The target was RusA from Dichelobacter nodosus, a crossover junction endodeoxyribonuclease of a family that cuts four-way DNA junctions.

Target sequence: MSVHTFKALLPMPPSVNHYYRRRGSHVYLSDEARIFRRDVVLKTIGKIPNKKRWFDKEQRLAMTVTLYPTNRRSFDIDNRLKALLDVLQEIGVYHNDNQIDDLRVVRGAVVKRELGFCVVEVKPC

The starting design was a helical minibinder of 81 residues: GAELLTREQLDDLIDLIWEVWASSYGLDQLPEEERARLREAFYRRAYRRLGGSEVTAQEAVLALAAVIEEVMDEYEAELAQ

Structure prediction before any mutation:
């Protein structure tokens, strides 16, 4: 039996509070969100051929996100998912985030880095 | 990484960056004529910058990010008039 898990170490996703910007009625992503997406593309380049998806559209998925902060101050672990789910769809991990039936977010250990990061795993369920 | 992109890989990467950019800037909310104009400007500048170049994936992504910023800065300046 082959295991078809997608796993990546990615930058810390932005909070949803800093994700969107507006110009009149036009809604677009903040600078922080666009930099995050660029960096995700760099970290995942070559993993998924263009116009293909890692998982087909009928595959039900389980996702685990482990967030590694830079300090011990408490932070909300649930408000960075939008940015992450969106970019994983855009780079071709899945066709639509509605394929995810089981989503787990875990607070990881504090890391001695300038910036936090996350580890994502996506697998069949 | 350190390997140079083939022409096919470069074409695919330009397409991916366009898709990510269009989503990130909400370009589907624009009139089709404006979206098409921005797409054309992006592809023209992307290939002018990279089409004859020997580049790694990292170099290409960073250059394409700069192209996007140039196109968007110009567009936003037009809106401010």
């Amino acid at each position: 039996m082959s295991v078809h898990t997608f796993k990546a170490l990615l930058p810390m996703p932005p909070s949803v509070n800093h994700y969107y910007r507006r110009r009149g009625s036009h809604v677009y992503l903040s600078d922080e969100a666009r930099i995050f997406r660029r960096d995700v593309v760099l970290k995942t380049i070559g993993k998924i051929p263009n116009k293909k998806r890692w998982f087909d559209k009928e595959q039900r998925l389980a996702m685990t996100v482990t967030l590694y902060p830079t300090n011990r101050r408490s932070f909300d672990i649930d408000n960075r998912l939008k940015a992450l789910l969106d970019v994983l769809q855009e780079i071709g991990v899945y066709h639509n985030d509605n394929q995810i039936d089981d989503l787990r977010v875990v607070r990881g250990a504090v890391v001695k880095r300038e910036l936090g990061f996350c580890v994502v795993e996506v697998k069949p369920c | 990484g350190a390997e140079l992109l083939t022409r096919e890989q470069l074409d695919d990467l330009i397409d991916l960056i366009w898709e990510v950019w269009a989503s990130s800037y909400g370009l589907d909310q624009l009139p089709e004529e404006e979206r098409a104009r921005l797409r054309e400007a992006f592809y023209r500048r992307a290939y002018r910058r990279l089409g004859g170049s020997e580049v790694t994936a990292q170099e290409a992504v960073l250059a394409l990010a700069a192209v996007i910023e140039e196109v968007m800065d110009e567009y936003e300046a037009e809106l401010a008039q």

The site centred on a target helix bearing Arg34, Arg37, Arg38, Val41 and Leu42, followed by Ile45 and Asn50 in a loop. Nearby lay strand residues Arg23 and His26 to Leu29, and Glu90 on another helix. The binder approached mainly with its first and third helices.

All structures and effects described here were computed, and none was confirmed by experiment. Each design was made from, and compared with, the best one so far, called the reference.

## Design 1: Ala65→Asp

Swapping Ala65→Asp left predicted binding essentially unchanged. The alanine, on the binder's third helix, had only grazed the target's Arg38. Aspartate packed against that arginine and formed salt bridges with both it and Arg34, while the binder's Ser24 lost its packing on Arg34. Exposed charge pairs must compete with water, which may explain why such complementary chemistry brought no gain. The starting design remained the reference.

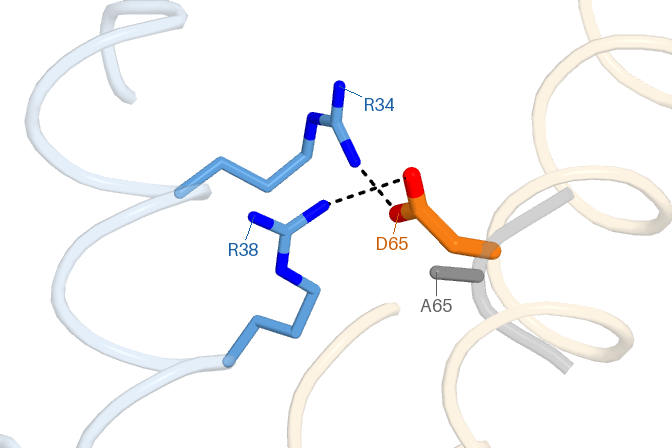
Ala65→Asp beside the target's Arg34 and Arg38, with the old side chain in gray, the new one in orange and target residues in blue. Throughout, dashed lines are the polar contacts of just the one model drawn; the text follows the consensus of the predictions, so the two can differ.

## Design 2: Ser24→Tyr

With Ser24→Tyr, the design underperformed severely in silico. This first-helix serine had made a backbone-to-backbone hydrogen bond with the target's Leu29, packed on Leu29 and Arg34, and hydrogen-bonded to Arg37. With tyrosine, the binder could not be placed reliably. A large ring probably did not suit so close an approach to the target.

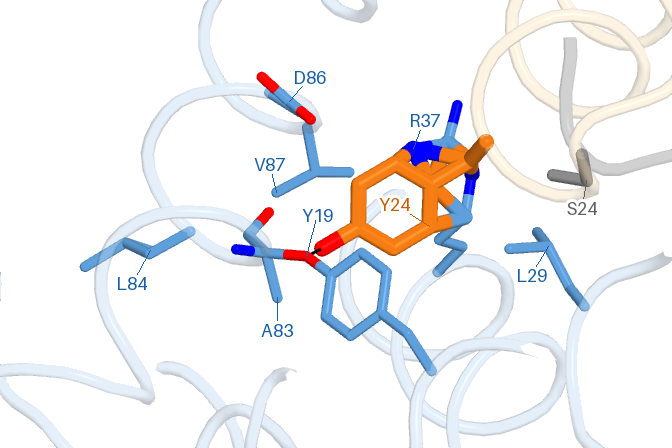
Ser24→Tyr among target residues including Tyr19, Leu29, Arg37 and Asp86.

## Design 3: Ser23→Arg

Ser23→Arg was expected to hurt binding. The serine had hydrogen-bonded to the target's Arg37 and Glu90, whereas the arginine variant gave no dependable arrangement of the complex. Its length, or its positive charge near Arg37, may have been responsible, and the swap was dropped.

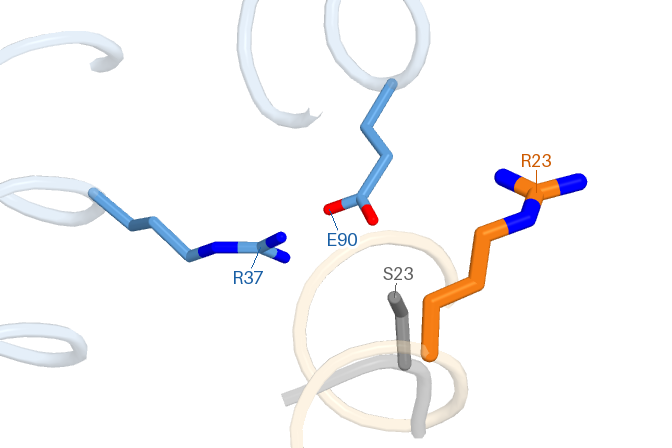
Ser23→Arg with the target's Arg37 and Glu90.

## Design 4: Tyr25→Asp and Leu62→Ala

Predicted binding was much weaker after Tyr25→Asp and Leu62→Ala. The binder's Tyr25 had packed on and hydrogen-bonded to the target's Arg34, with a backbone hydrogen bond to His26. Leu62, on the third helix, had lightly brushed the target's Arg38 and Leu42. The variant's placement was too uncertain to interpret, and since both swaps removed nonpolar surface, neither could be blamed alone.

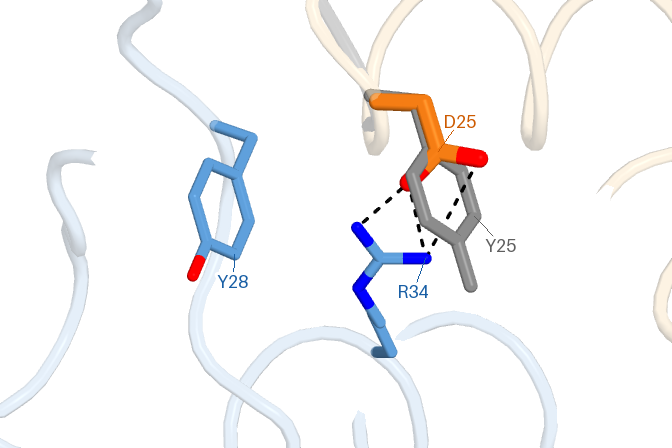
Tyr25→Asp with the target's Tyr28 and Arg34.

## Design 5: Trp21→Gln and Ala65→Asp

Combining Trp21→Gln with Ala65→Asp gave a design that outperformed the reference by a wide margin in silico. The first-helix tryptophan had made no consistent contact, but glutamine packed on the target's Arg34 and hydrogen-bonded to its backbone. Asp65 again bridged Arg34 and Arg38. The binder's Leu16 and Ile17 also settled on the target's Val41, and Asp12 gained a hydrogen bond to Asn50, while Ser23 lost its bond to Glu90.

Because Asp65 alone had made no difference, the comparison pointed to Gln21, acting either by itself or with the aspartate. Its slim, flexible amide could apparently reach a backbone partner that the rigid indole could not. Both swaps entered the reference.

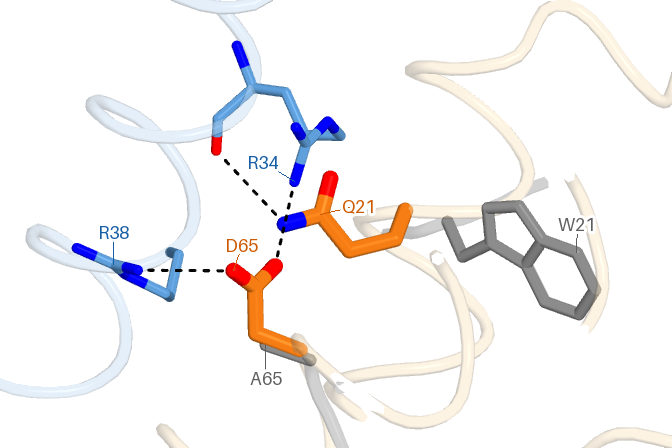
Trp21→Gln and Ala65→Asp with the target's Arg34 and Arg38.

## Design 6: Gln21→Phe

Gln21→Phe was expected to hurt considerably. Phenylalanine, whose side chain has no polar group, kept neither the hydrogen bond nor the packing with the target's Arg34. The binder's Val20 moved from the target's Arg37 to Glu90, and its Glu19 came close to that like-charged glutamate. As with tryptophan, an aromatic ring here seemed unable to hold the helix as glutamine did, so Gln21 stayed.

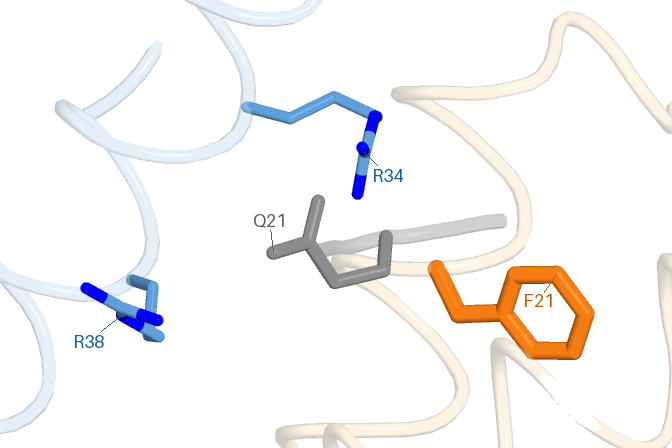
Gln21→Phe with the target's Arg34 and Arg38.

## Design 7: Leu5→Val

Predicted binding became stronger with Leu5→Val. Neither residue, in a loop near the binder's N-terminus, made lasting contact with the target. Elsewhere, the binder's Val20 and Ser23 engaged the target's Glu90 and Val61 packed on Val41, while Leu13 left Ile45, and Leu16 and Ile17 left Val41. The effect was presumably indirect, and these exchanges did not clearly explain it. Val5 was carried forward.

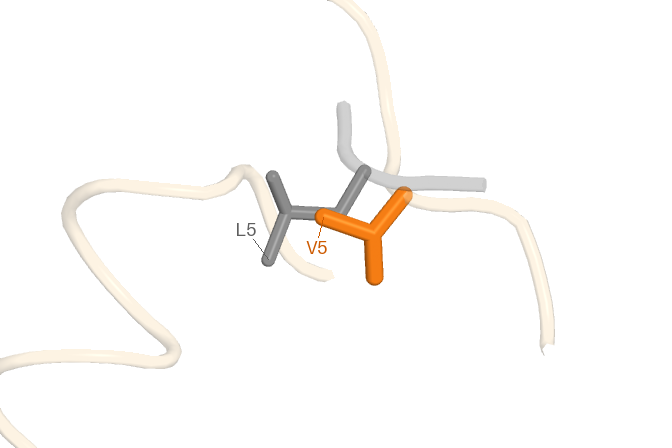
Leu5→Val, with no target residue near enough to be drawn.

## Design 8: Leu16→Ala

The Leu16→Ala design underperformed in silico. The leucine, on the first helix, had lain loosely against the target's Val41, Asn50, Glu90 and Ile91. Alanine packed on Val41, and the binder's Leu13, Ile17 and Glu19 gained contacts. However, Ser23 lost its bond to Glu90, and the third-helix residues Ala57 and Val61 came away from the target's Ile45 and Val41. Leucine may have served as a spacer that kept both helices seated, and it was retained.

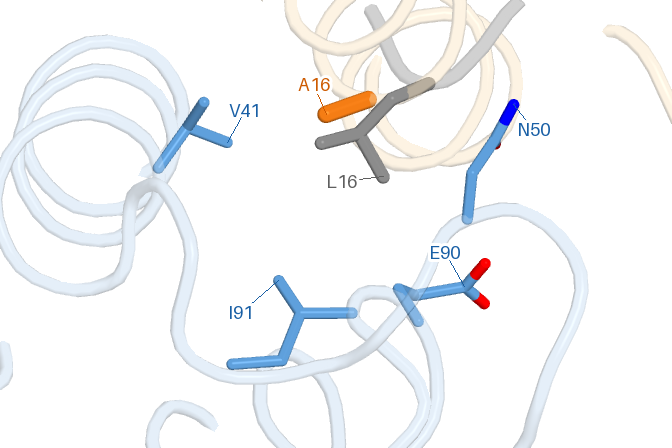
Leu16→Ala with the target's Val41, Asn50, Glu90 and Ile91.

## Design 9: Glu19→Arg

Glu19→Arg was expected to help. The first-helix glutamate had just skimmed the target's Glu90, one acid beside another. Arginine hydrogen-bonded to the backbone of Glu90, although it also approached the target's positively charged Arg53. The new bond and the removal of a negative charge plausibly outweighed that repulsion. This design became the reference.

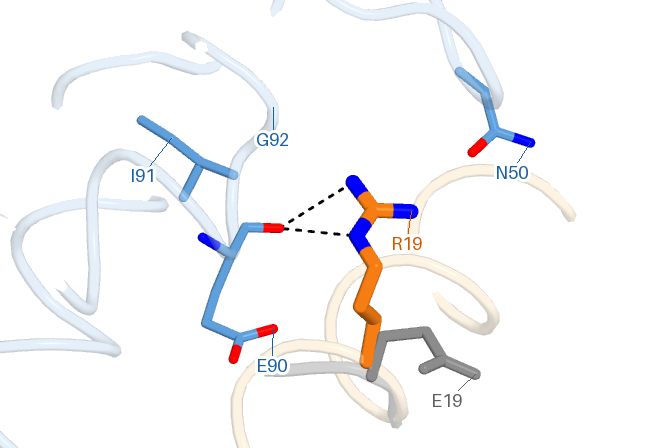
Glu19→Arg with the target's Asn50, Glu90, Ile91 and Gly92.

## Design 10: Gln21→Phe

Made in the reference that now carried Val5 and Arg19, Gln21→Phe left predicted binding far weaker. The hydrogen bond and packing with the target's Arg34 vanished again, and the binder's Val20 lost its hold on Val41 and Glu90. A salt bridge gained between the binder's Asp65 and the target's Arg38 did not compensate. The preference for glutamine thus held in two backgrounds.

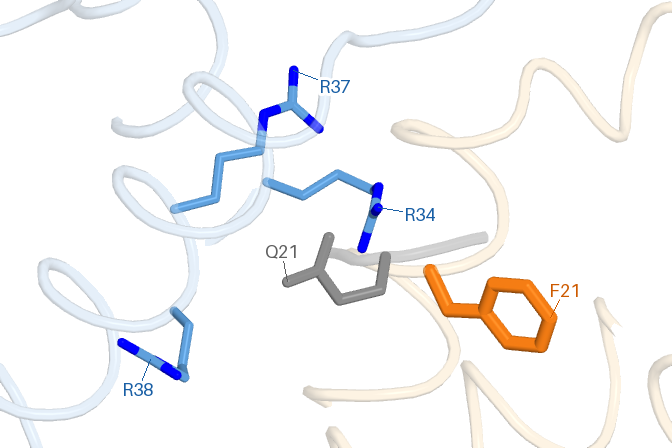
Gln21→Phe with the target's Arg34, Arg37 and Arg38.

## Design 11: Ser24→Phe

Ser24→Phe underperformed heavily in silico. Phenylalanine kept the backbone pairing with the target's Leu29 and packed on Leu29, Ser30 and Arg34, but lacked serine's hydrogen bond to Arg37. The binder's Tyr25 also lost its contacts with His26 and Arg34, and Gln29 its packing on His26. Taken with the tyrosine result, this suggested that a ring at position 24 displaced its neighbours, whatever packing it gained for itself.

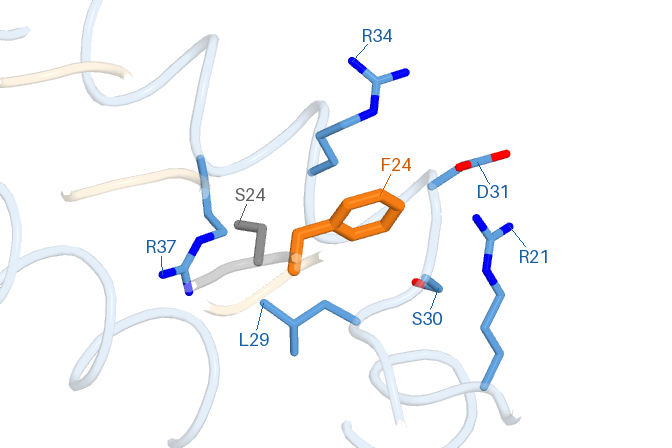
Ser24→Phe among target residues including Leu29, Ser30, Arg34 and Arg37.

## Design 12: Leu62→Met

Leu62→Met made no appreciable difference to predicted binding. Both side chains packed on the target's Arg38, whose hydrocarbon stem could presumably accept either of these similarly sized nonpolar partners. The reference kept leucine.

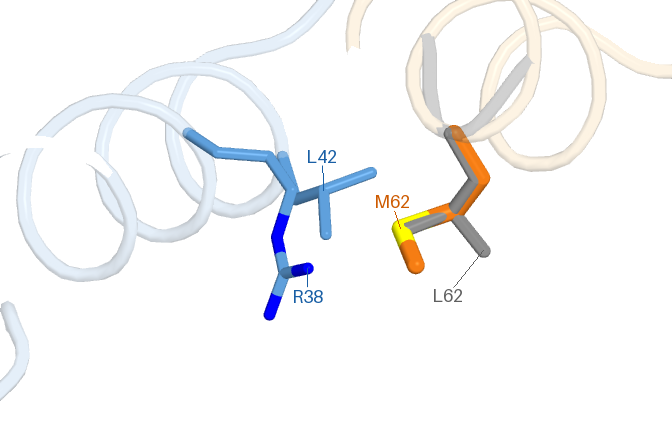
Leu62→Met with the target's Arg38 and Leu42.

## Design 13: Tyr25→Arg

Predicted binding weakened with Tyr25→Arg. The backbone hydrogen bond to the target's His26 and the packing on Arg34 both survived, but a positive charge now lay beside that arginine. Repulsion was the likely cost, since tyrosine had offered the same contacts without a charge.

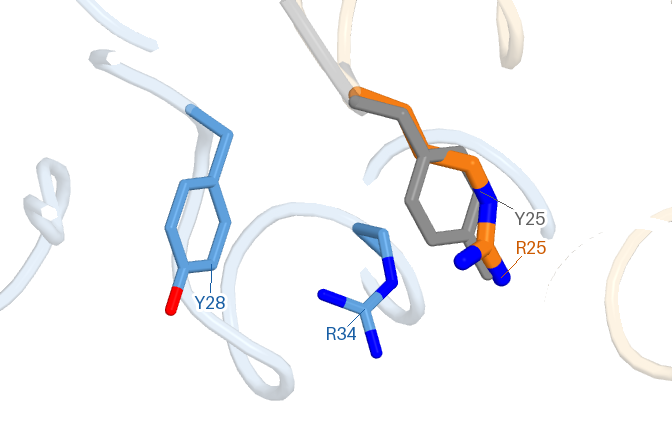
Tyr25→Arg with the target's Tyr28 and Arg34.

## Design 14: Asp12→Asn

The Asp12→Asn design performed on a par with the reference in silico. Like aspartate, the asparagine packed on and hydrogen-bonded to the target's Asn50. This first-helix contact with a neutral amide apparently needed no charge. Asp12 stayed.

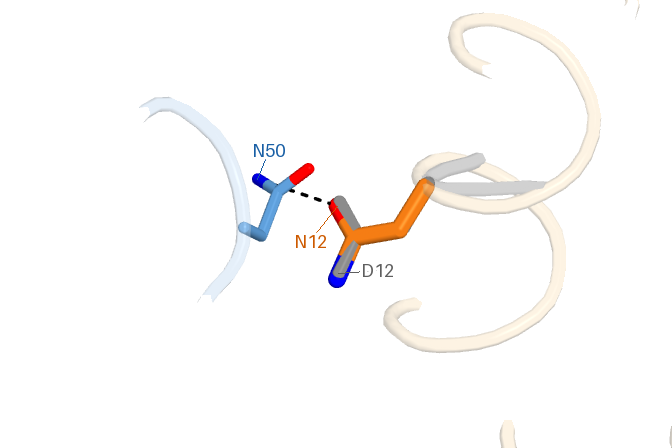
Asp12→Asn with the target's Asn50.

## Design 15: Ser23→Pro

Ser23→Pro was expected neither to help nor to hurt. Proline made only glancing contact with the target's Leu29, Arg37 and Glu90, and the hydrogen bonds from the binder's Ser23 and Ser24 to Arg37 both disappeared. Those bonds therefore looked dispensable, and compact size seemed a better explanation of what position 23 accepted. Serine was kept.

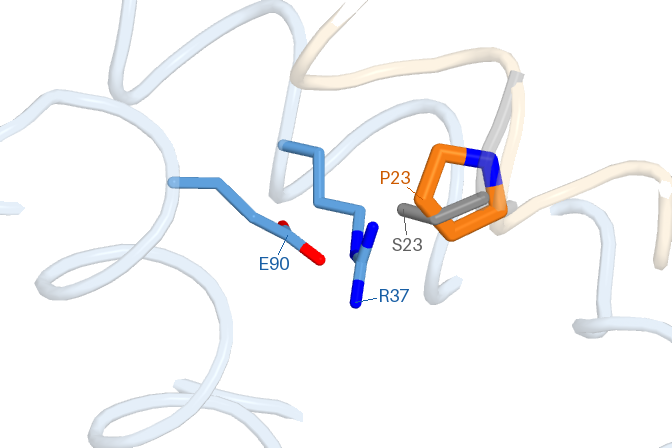
Ser23→Pro with the target's Arg37 and Glu90.

## Design 16: Gln58→Glu and Glu69→Met

Together, Gln58→Glu and Glu69→Met left predicted binding about level. On the binder's third helix, Glu58 packed on the target's Leu42 as glutamine had, while Met69 replaced a salt bridge to Arg34 with a faint contact. That bridge seemed inessential, although opposing effects of the two swaps could not be excluded. Neither was adopted.

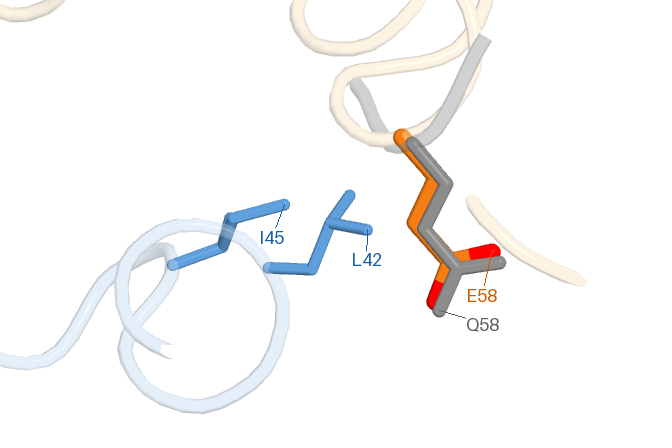
Gln58→Glu with the target's Leu42 and Ile45.

## Design 17: Ile17→His and Ser23→Tyr

The pair Ile17→His and Ser23→Tyr was expected to hurt badly. Histidine lost isoleucine's light contact with the target's Val41, and tyrosine traded the hydrogen bond to Arg37 for packing on Leu29. The binder's Leu13 and Leu16 gained nonpolar contacts, but Gln29 and Ala57 lost their packing on the target's Val27 and Ile45. Bulk at position 23 would fit the arginine and proline results, though His17 could also have been responsible.

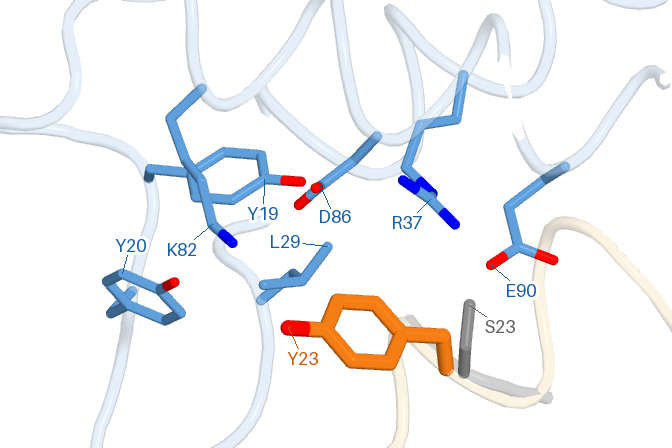
Ser23→Tyr among target residues including Leu29, Arg37, Asp86 and Glu90.

## Design 18: Tyr25→Leu and Leu30→Phe

With Tyr25→Leu and Leu30→Phe, the design underperformed markedly in silico. Leu25 lost tyrosine's contacts with the target's His26 and Arg34 and merely brushed Tyr28. Phe30, in a binder loop, packed on His26, which leucine had hardly reached. The binder's Ile17, Asp65 and Glu69 gained contacts, while Ser24 lost its bond to Arg37 and Val61 its packing on Ile45. Losing the tyrosine was a plausible cause, but the two swaps were not separated.

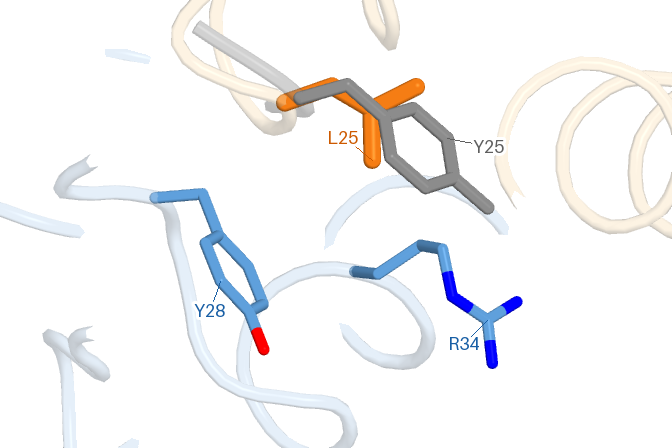
Tyr25→Leu with the target's Tyr28 and Arg34.

## What the predictions favored

Design 9 was the best overall, carrying Leu5→Val, Glu19→Arg, Trp21→Gln and Ala65→Asp. Its interface was modelled with confidence, and its predicted binding was far stronger than that of the starting design.

Final sequence: GAELVTREQLDDLIDLIWRVQASSYGLDQLPEEERARLREAFYRRAYRRLGGSEVTAQEAVLALDAVIEEVMDEYEAELAQ

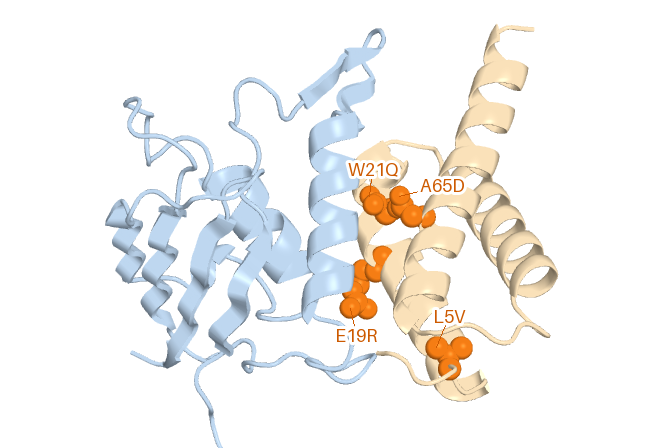
The final complex, with the target in pale blue, the binder in pale orange and the side chains that differ from the start as orange spheres.

The predictions favored a binder whose first helix met the target's backbone as well as its side chains. Glutamine at position 21 bonded to the backbone of Arg34, and arginine at 19 to that of Glu90. Compact residues suited positions 23 and 24, serine or proline at the former and serine at the latter, where the binder paired with the target's Leu29. Tyrosine at 25 supplied an uncharged ring against Arg34.

The binder's Val20, Ala57 and Val61 provided nonpolar cover for the target's Val41, Leu42 and Ile45, with leucine preferred to alanine at position 16. Position 62 accepted leucine or methionine, and position 12 aspartate or asparagine. Acidic residues at 65, 69 and 76 paired with target arginines, but no added salt bridge was shown to help by itself.

The predictions argued against aromatic rings at binder positions 21 and 24, large side chains at 23, and a positive charge at 25 beside the target's Arg34.